The target is a BACON domain-containing protein from Mangrovibacterium diazotrophicum.

Target sequence: MKKLVIFLGCVFALVACSNEEQVDGLWDDIIKLSTKEVSLAATGGSATITTEGESWWVYGASLDDDIYYYDAVELDLSSAPYTLDEDQFSIERSDLTTIVVSMDANTTGAERTLIVYLEAGDYFDSIKVTQAAN

Starting binder sequence: MKKELIKLIKQYLKEYLGTFEDREYQRIFKKALGMLISAVRNDNLDIAEQAIDYLKKQGERYPGNDDMEFIKDIGYELYEKIQ

Predicted starting complex, target first:
């Protein structure tokens, strides 16, 4: 009885100390996107988003149920400038603090959602682009 | 609730990160749970779903590995708590 209670108390104390030392700096927002949600017309277009951070990269995207991974590209995605071109959209990093997301005209008859996934160290964020139905 | 869930995910990282024998599994675990922390912090279920898709992809890359299966189990458990 007393052994089990004492053991659990000691574990909590150790975790609390370790947690306090490491925690809040590692997962803080160091990207600081100017916006995380934008809308585009059914006819397509582009949105420009800026960041306060310079040290991030695009690691993936999804267009509705279609998922894109950028872990095998030979380009250094933490650099700039570059463009990731896909059939229905593109993701341009025009400089270290600027990302331009473009979509082709929507011909699906339904609203579509493009999500661009960003990483900076251990912090993750996304930009959601909602495109109107045609 | 949000803060408590983030603390739980951070506790899993502190408890298990150093127990994986290969740095590749340490990297996968850290990335997946980092996505889940960010998902909770930002109220962003899309990042949480992406973390699960990431873990499924890594499970296919390392089939039958005990550490990889453990990481997937933790990730799926945490995802259920987030949604």

All structures and outcomes here are computed rather than measured, with each effect drawn from comparing predicted interfaces.

Q: How does the starting binder respond to K14->F + Y54->K, in helices 1 and 3?

A: It underperforms in silico. Binder K14 originally rests against target N19, while binder Y54 only grazes target Y69. The variant cannot be placed reliably on the target, so its contacts are unknown and neither mutation can be singled out. The starting binder remains the working design.

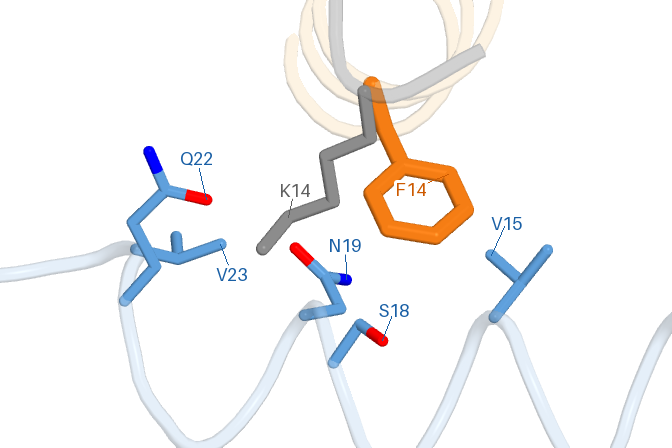
K14->F is overlaid on the earlier pose near target S18, N19 and Q22, with the old side chain gray, the new one orange and target residues blue. Only one of the repeated predictions is pictured each time, with dashes for its possible hydrogen bonds; some don't hold up in repeat predictions, and the text doesn't count them.

Q: What does I47->V do in binder helix 3?

A: It is predicted to be damaging and is dropped. I47 nestles among target Y117, F124, D125 and S126. Valine is one carbon shorter and may underfill this partly aromatic site, though the variant's placement is too uncertain to confirm that.

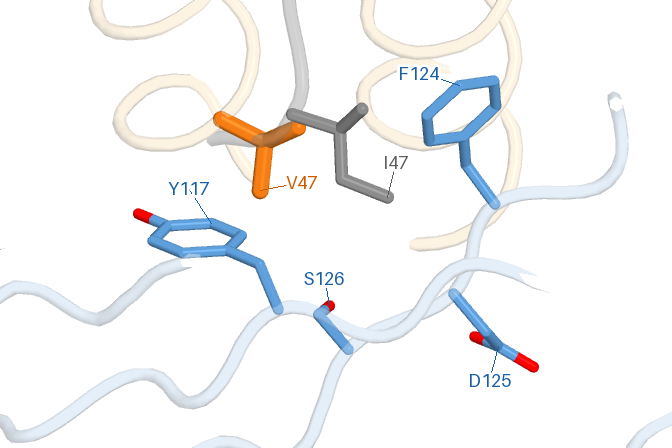
I47->V is shown with target Y117, F124, D125 and S126.

Q: What follows from K31->E in binder helix 2?

A: The variant is a poorer predicted binder. K31 forms a salt bridge with target E119 and lies against target F124. No dependable pose emerges with glutamate, but a negative charge facing E119 would plausibly turn attraction into repulsion. Lysine stays.

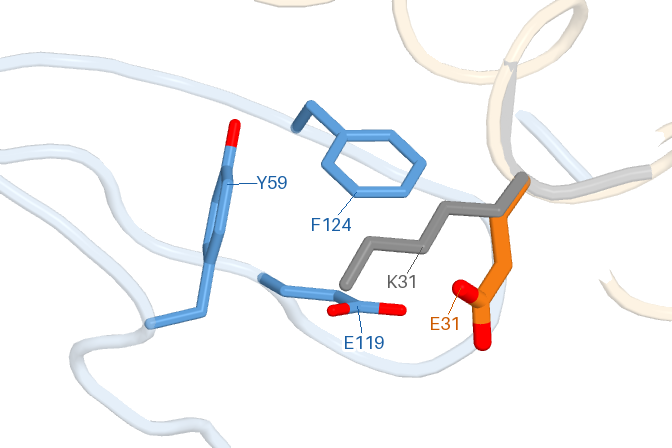
K31->E is overlaid on the earlier pose beside target Y59, E119 and F124.

Q: How does K14->E + D46->E, in binder helices 1 and 3, fare?

A: The pair is predicted to bind worse and is discarded. Binder D46 touches target I115 and pairs with target K128. Glutamate keeps that charge but lengthens its reach, while the other mutation reverses the charge beside target N19. With no clear bound arrangement, either could be responsible.

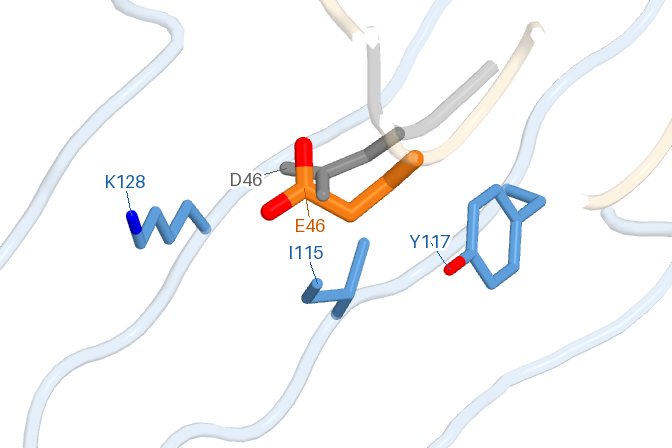
D46->E appears with target I115, Y117 and K128.

Q: What about K14->F + K31->N, in binder helices 1 and 2?

A: This trial underperforms in silico, leaving the working design unchanged. Its docking is uncertain, but short, neutral asparagine cannot reproduce the salt bridge from binder K31 to target E119. Phenylalanine also replaces the lysine beside target N19, so the cost cannot be assigned to one mutation.

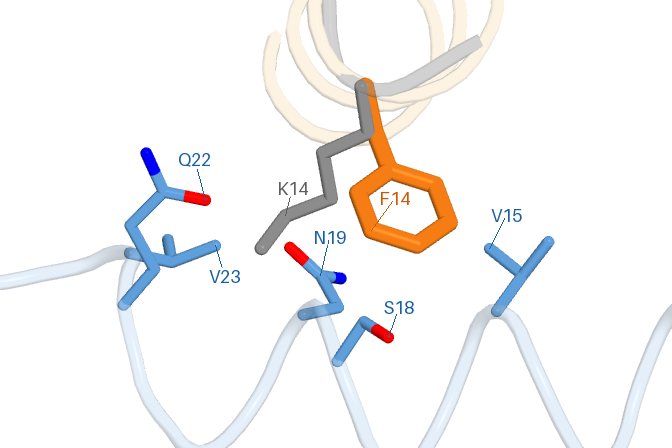
K14->F is overlaid on the earlier pose among target V15, S18, N19, Q22 and V23.

Q: What happens with K10->L + G34->F, in binder helices 1 and 2?

A: Binding is predicted to be worse, and both are set aside. Binder K10 pairs with target D24 and leans on target W27, while binder G34 just brushes target W27, D122 and F124. Leucine removes a charge and phenylalanine may crowd a narrow gap, but no trustworthy pose is available to separate these explanations.

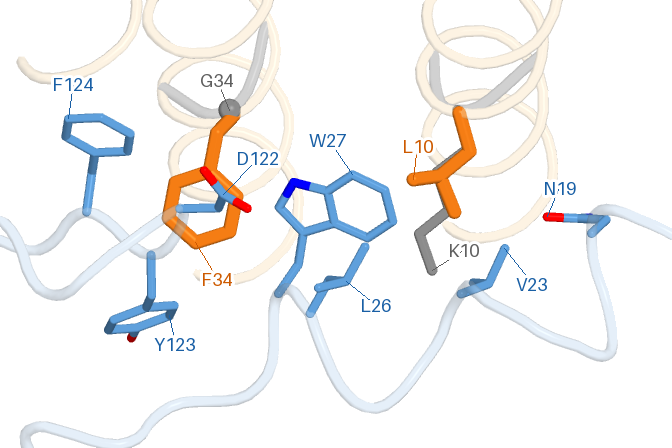
G34->F and K10->L are overlaid on the earlier pose near target L26, W27, D122 and F124.

Q: What is the effect of K57->H in binder helix 3?

A: It outperforms the working design in silico by a large margin and is carried forward. K57 contacts target Y69 and forms a salt bridge with target D71, whereas H57 keeps only the Y69 contact. A compact ring may suit the tyrosine better than a flexible chain, although the contacts alone do not explain so large a gain.

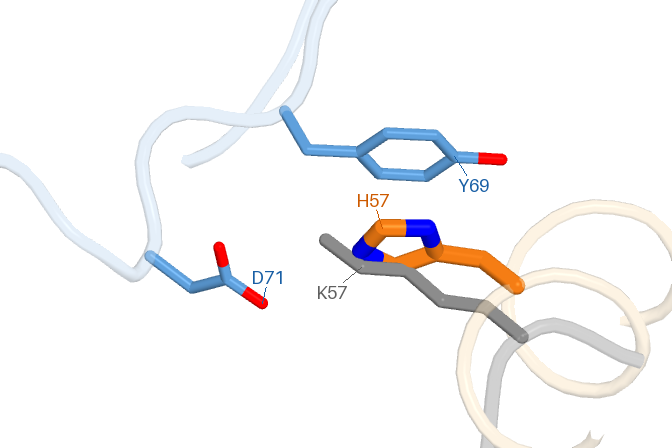
K57->H is drawn with target Y69 and D71.

Q: With H57 in place, how does K31->Y in binder helix 2 perform?

A: It is predicted to bind worse and is not kept. K31 lies against target Y59 and F124 and pairs with target E119. The variant adopts a different pose, with Y31 meeting target I67, Y69 and Y117 instead. Like glutamate and asparagine, tyrosine lacks the positive charge that seems to help set the binder's position.

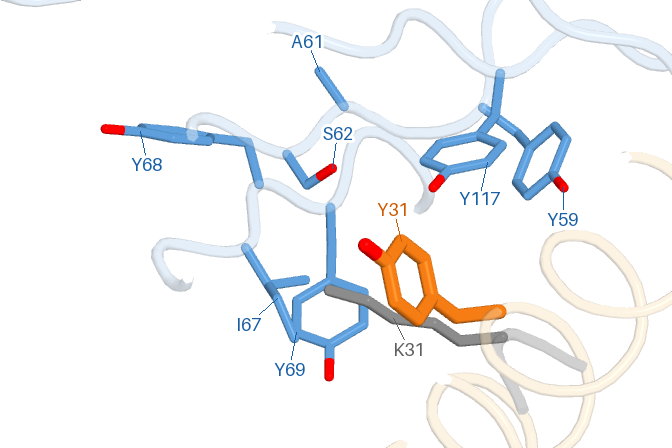
K31->Y is shown near target I67, Y69 and Y117, with the old binder overlaid on the new pose.

Q: What comes of M35->A + R41->Q, both in binder helix 2?

A: The combination is predicted to be severely damaging and is dropped. Binder M35 covers target Y59 and F124, and binder R41 hydrogen-bonds to the backbone of target W27 and pairs with target D28. Alanine gives up hydrophobic surface, and glutamine gives up charge and reach. Either loss could matter, and the resulting complex is unresolved.

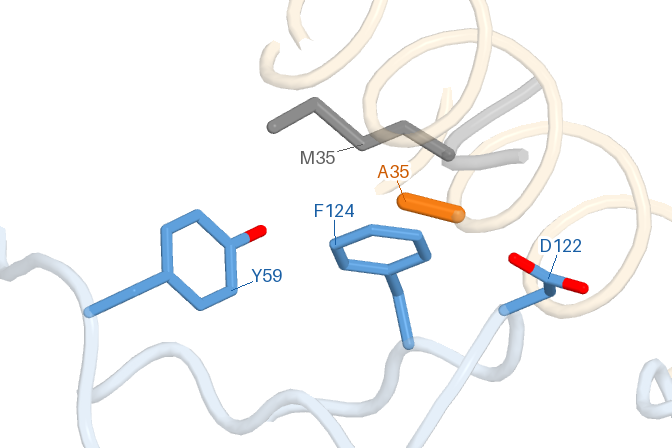
M35->A is overlaid on the earlier pose with target Y59, D122 and F124.

Q: How does N42->A + Y54->W, in binder helices 2 and 3, compare?

A: It is a much poorer predicted binder, so the working design stands. Alanine cannot make the hydrogen bond from binder N42 to target Y123. Tryptophan adds bulk where binder Y54 only skims target Y69. The variant has no reliable placement, and the two effects cannot be disentangled.

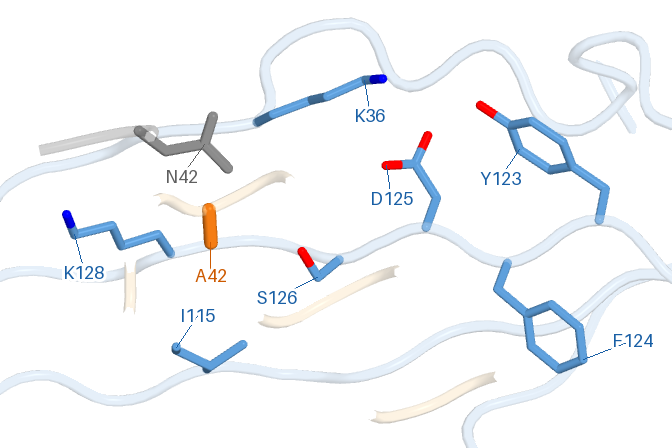
N42->A is shown near target Y123, F124, D125 and S126.

Q: What does I47->F do in binder helix 3?

A: It underperforms badly in silico and is discarded. No convincing pose is found, but the ring may be too large for the space I47 fills among target Y117, F124, D125 and S126. Together with the valine result, this suggests a site that selects for shape as well as hydrophobicity.

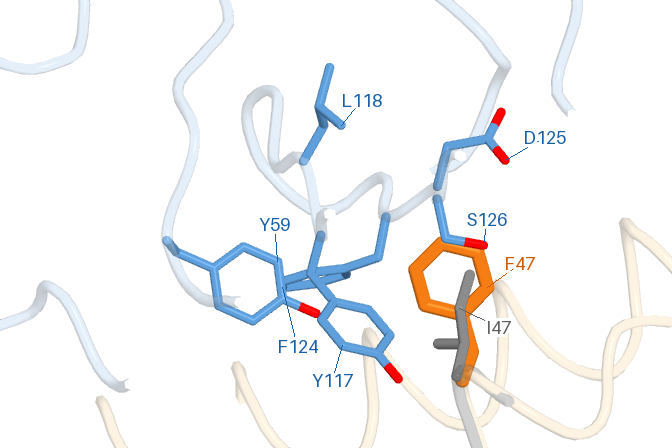
I47->F is overlaid on the earlier pose among target Y117, F124, D125 and S126.

Q: How does G34->L alone fare in binder helix 2?

A: It is predicted to bind far worse, and glycine stays. G34 makes only glancing contact with target D122 and F124. A branched side chain may obstruct the helix's close approach there, although the variant's position is too doubtful to show a clash.

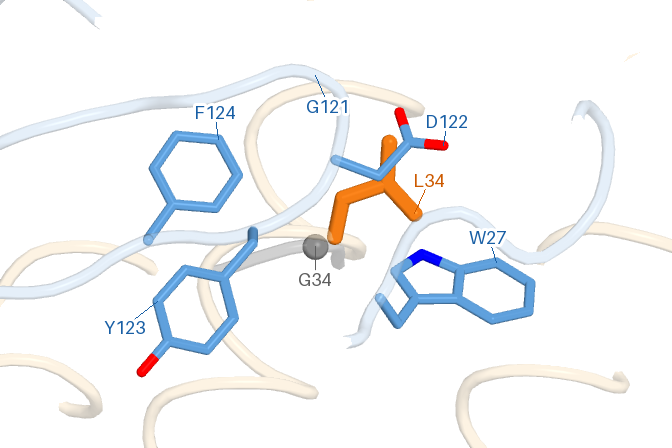
G34->L is overlaid on the earlier pose beside target W27, D122 and F124.

Q: What follows from Q50->F in binder helix 3?

A: The variant is a far better predicted binder and becomes the working design. Q50 reaches only target Y117, while F50 spreads across target Y59, G60, I67, Y69 and Y117. This tyrosine-rich strand surface plausibly rewards a broad hydrophobic ring, which can bury more of it than a polar amide can.

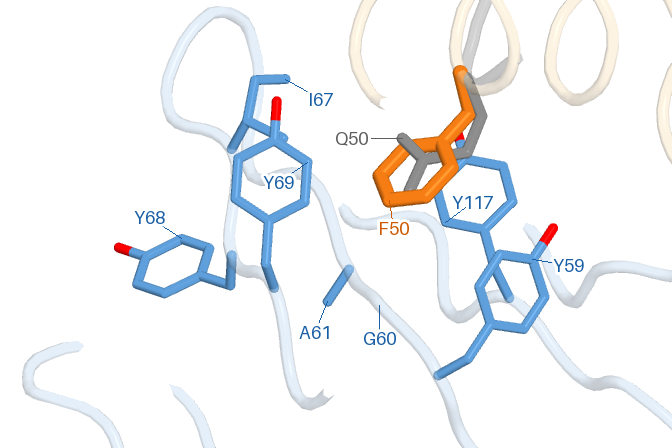
Q50->F is shown with target Y59, G60, I67, Y69 and Y117, with the old binder overlaid on the new pose.

Q: What about G34->M + F50->M, in binder helices 2 and 3?

A: The pair is predicted to be tolerated, with no clear gain, and is not adopted. Binder M34 settles against target D122 and F124, while M50 retains the phenylalanine's contacts except target G60. Binder R41 gains packing against target D28, but binder K10 loses target D24 and W27, and binder I47 loses target Y117. Gains and losses may cancel, so neither methionine is shown to be neutral alone.

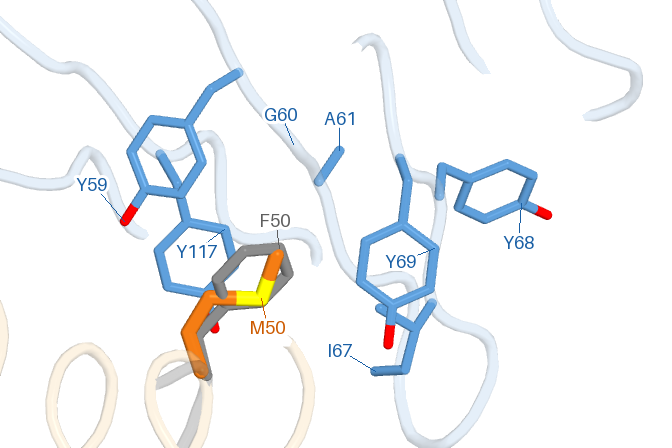
F50->M appears with target Y59, G60, I67, Y69 and Y117.

Q: What is the effect of E15->M in binder helix 1?

A: The variant performs about the same in silico, and glutamate stays. Neither side chain holds a consistent contact with the target in this comparison, which probably explains why exchanging a charge for a hydrophobic group matters so little.

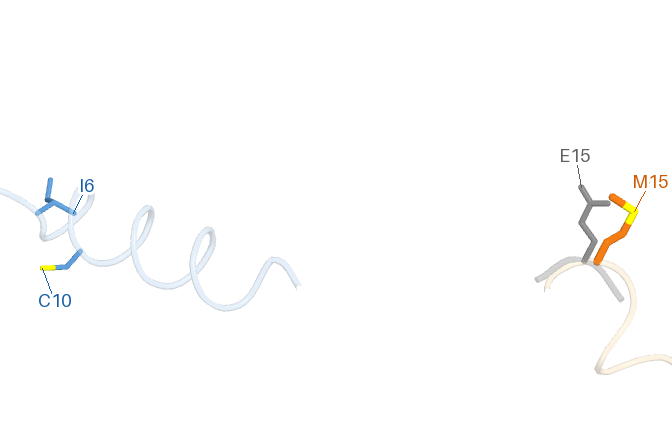
E15->M is drawn near target I6 and C10.

Q: How does E15->D + R61->Q, in binder helices 1 and 3, fare?

A: Predicted binding is essentially unchanged, and neither is carried forward. Binder position 15 still has no lasting partner, and Q61 gives up the faint contact R61 makes with target D71. The salt bridge from binder K10 to target D24 also disappears, suggesting that it is dispensable.

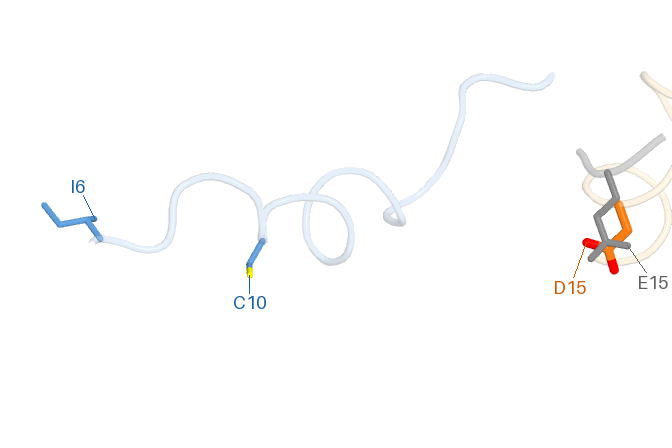
E15->D is drawn near target I6 and C10.

Q: What happens with G34->I in binder helix 2?

A: It is predicted to be highly damaging and is dropped. Binder I34 does press against target D122 and F124, and binder I37 gains target L26. However, binder K10 loses target D24 and W27, and binder K31 loses target Y59. The methionine trial tolerates the same K10 losses, so they are unlikely to be the whole cause. Isoleucine, leucine and phenylalanine may all fit this gap less easily than flexible, unbranched methionine.

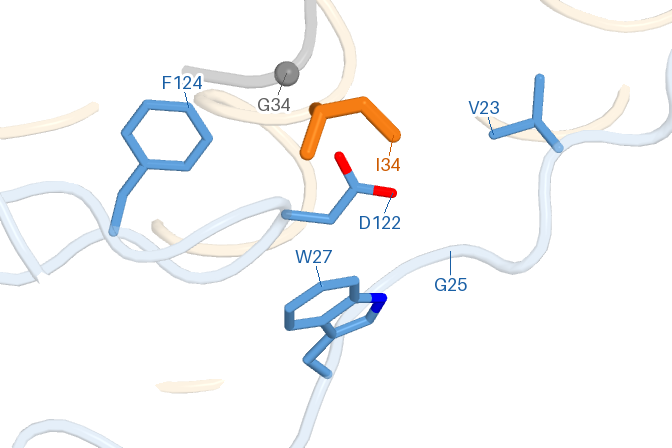
G34->I is shown near target W27, D122 and F124.

Q: What comes of M35->Q + A39->S, both in binder helix 2?

A: The pair is predicted to be advantageous and joins the working design. Binder Q35 preserves methionine's contacts with target Y59 and F124 and adds a hydrogen bond to Y59. Binder position 39 has no regular target partner as either alanine or serine. The new bond is a plausible source of the gain, but neither mutation is tested alone.

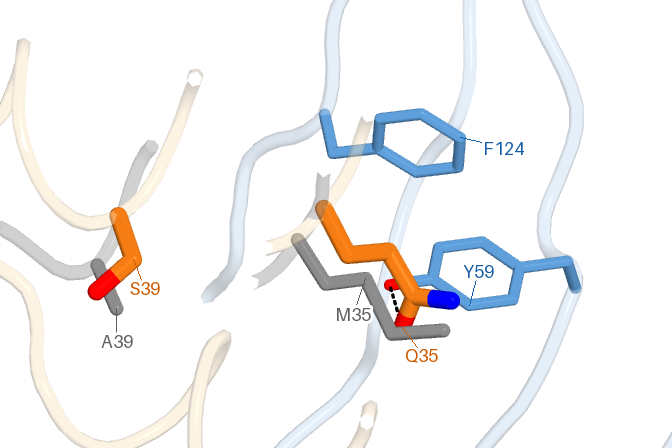
M35->Q and A39->S are shown with target Y59 and F124.

The best design overall carries M35->Q + A39->S + Q50->F + K57->H. It is predicted to bind far better than the starting binder, with a confidently modelled interface.

Final binder sequence: MKKELIKLIKQYLKEYLGTFEDREYQRIFKKALGQLISSVRNDNLDIAEFAIDYLKHQGERYPGNDDMEFIKDIGYELYEKIQ

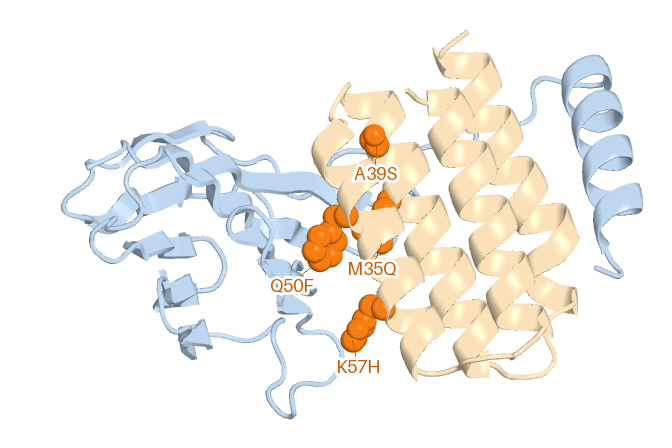
The whole final complex shows the target in pale blue, the binder in pale orange and the side chains that differ from the start as orange spheres.

The predictions favor a binder whose helices 2 and 3 cover the target's aromatic strand surface. On helix 3, they favor isoleucine at 47 against target Y117 and F124, a broad hydrophobic side chain such as phenylalanine at 50, and histidine at 57 beside target Y69. On helix 2, they favor lysine at 31 facing target E119, glycine at 34, and glutamine at 35 bonding to target Y59, tested only with serine at 39.

Polar contacts complete the modelled interface, though their individual worth is not isolated. Binder K30, R41 and D46 pair with target D122, D28 and K128, respectively, and binder S38, N42 and N44 hydrogen-bond to the target's F124 backbone, Y123 and S126. Binder K10, L13, I37 and R41 surround target W27. Helix 1 also meets the target's N-terminal helix in the final model, but binder position 15 appears permissive.

The predictions argue against removing the positive charge at binder position 31, shrinking or enlarging the isoleucine at 47, or placing a branched or aromatic side chain at 34. They favor a close fit to the target's aromatic residues over preserving the outlying salt bridges to target D24 and D71.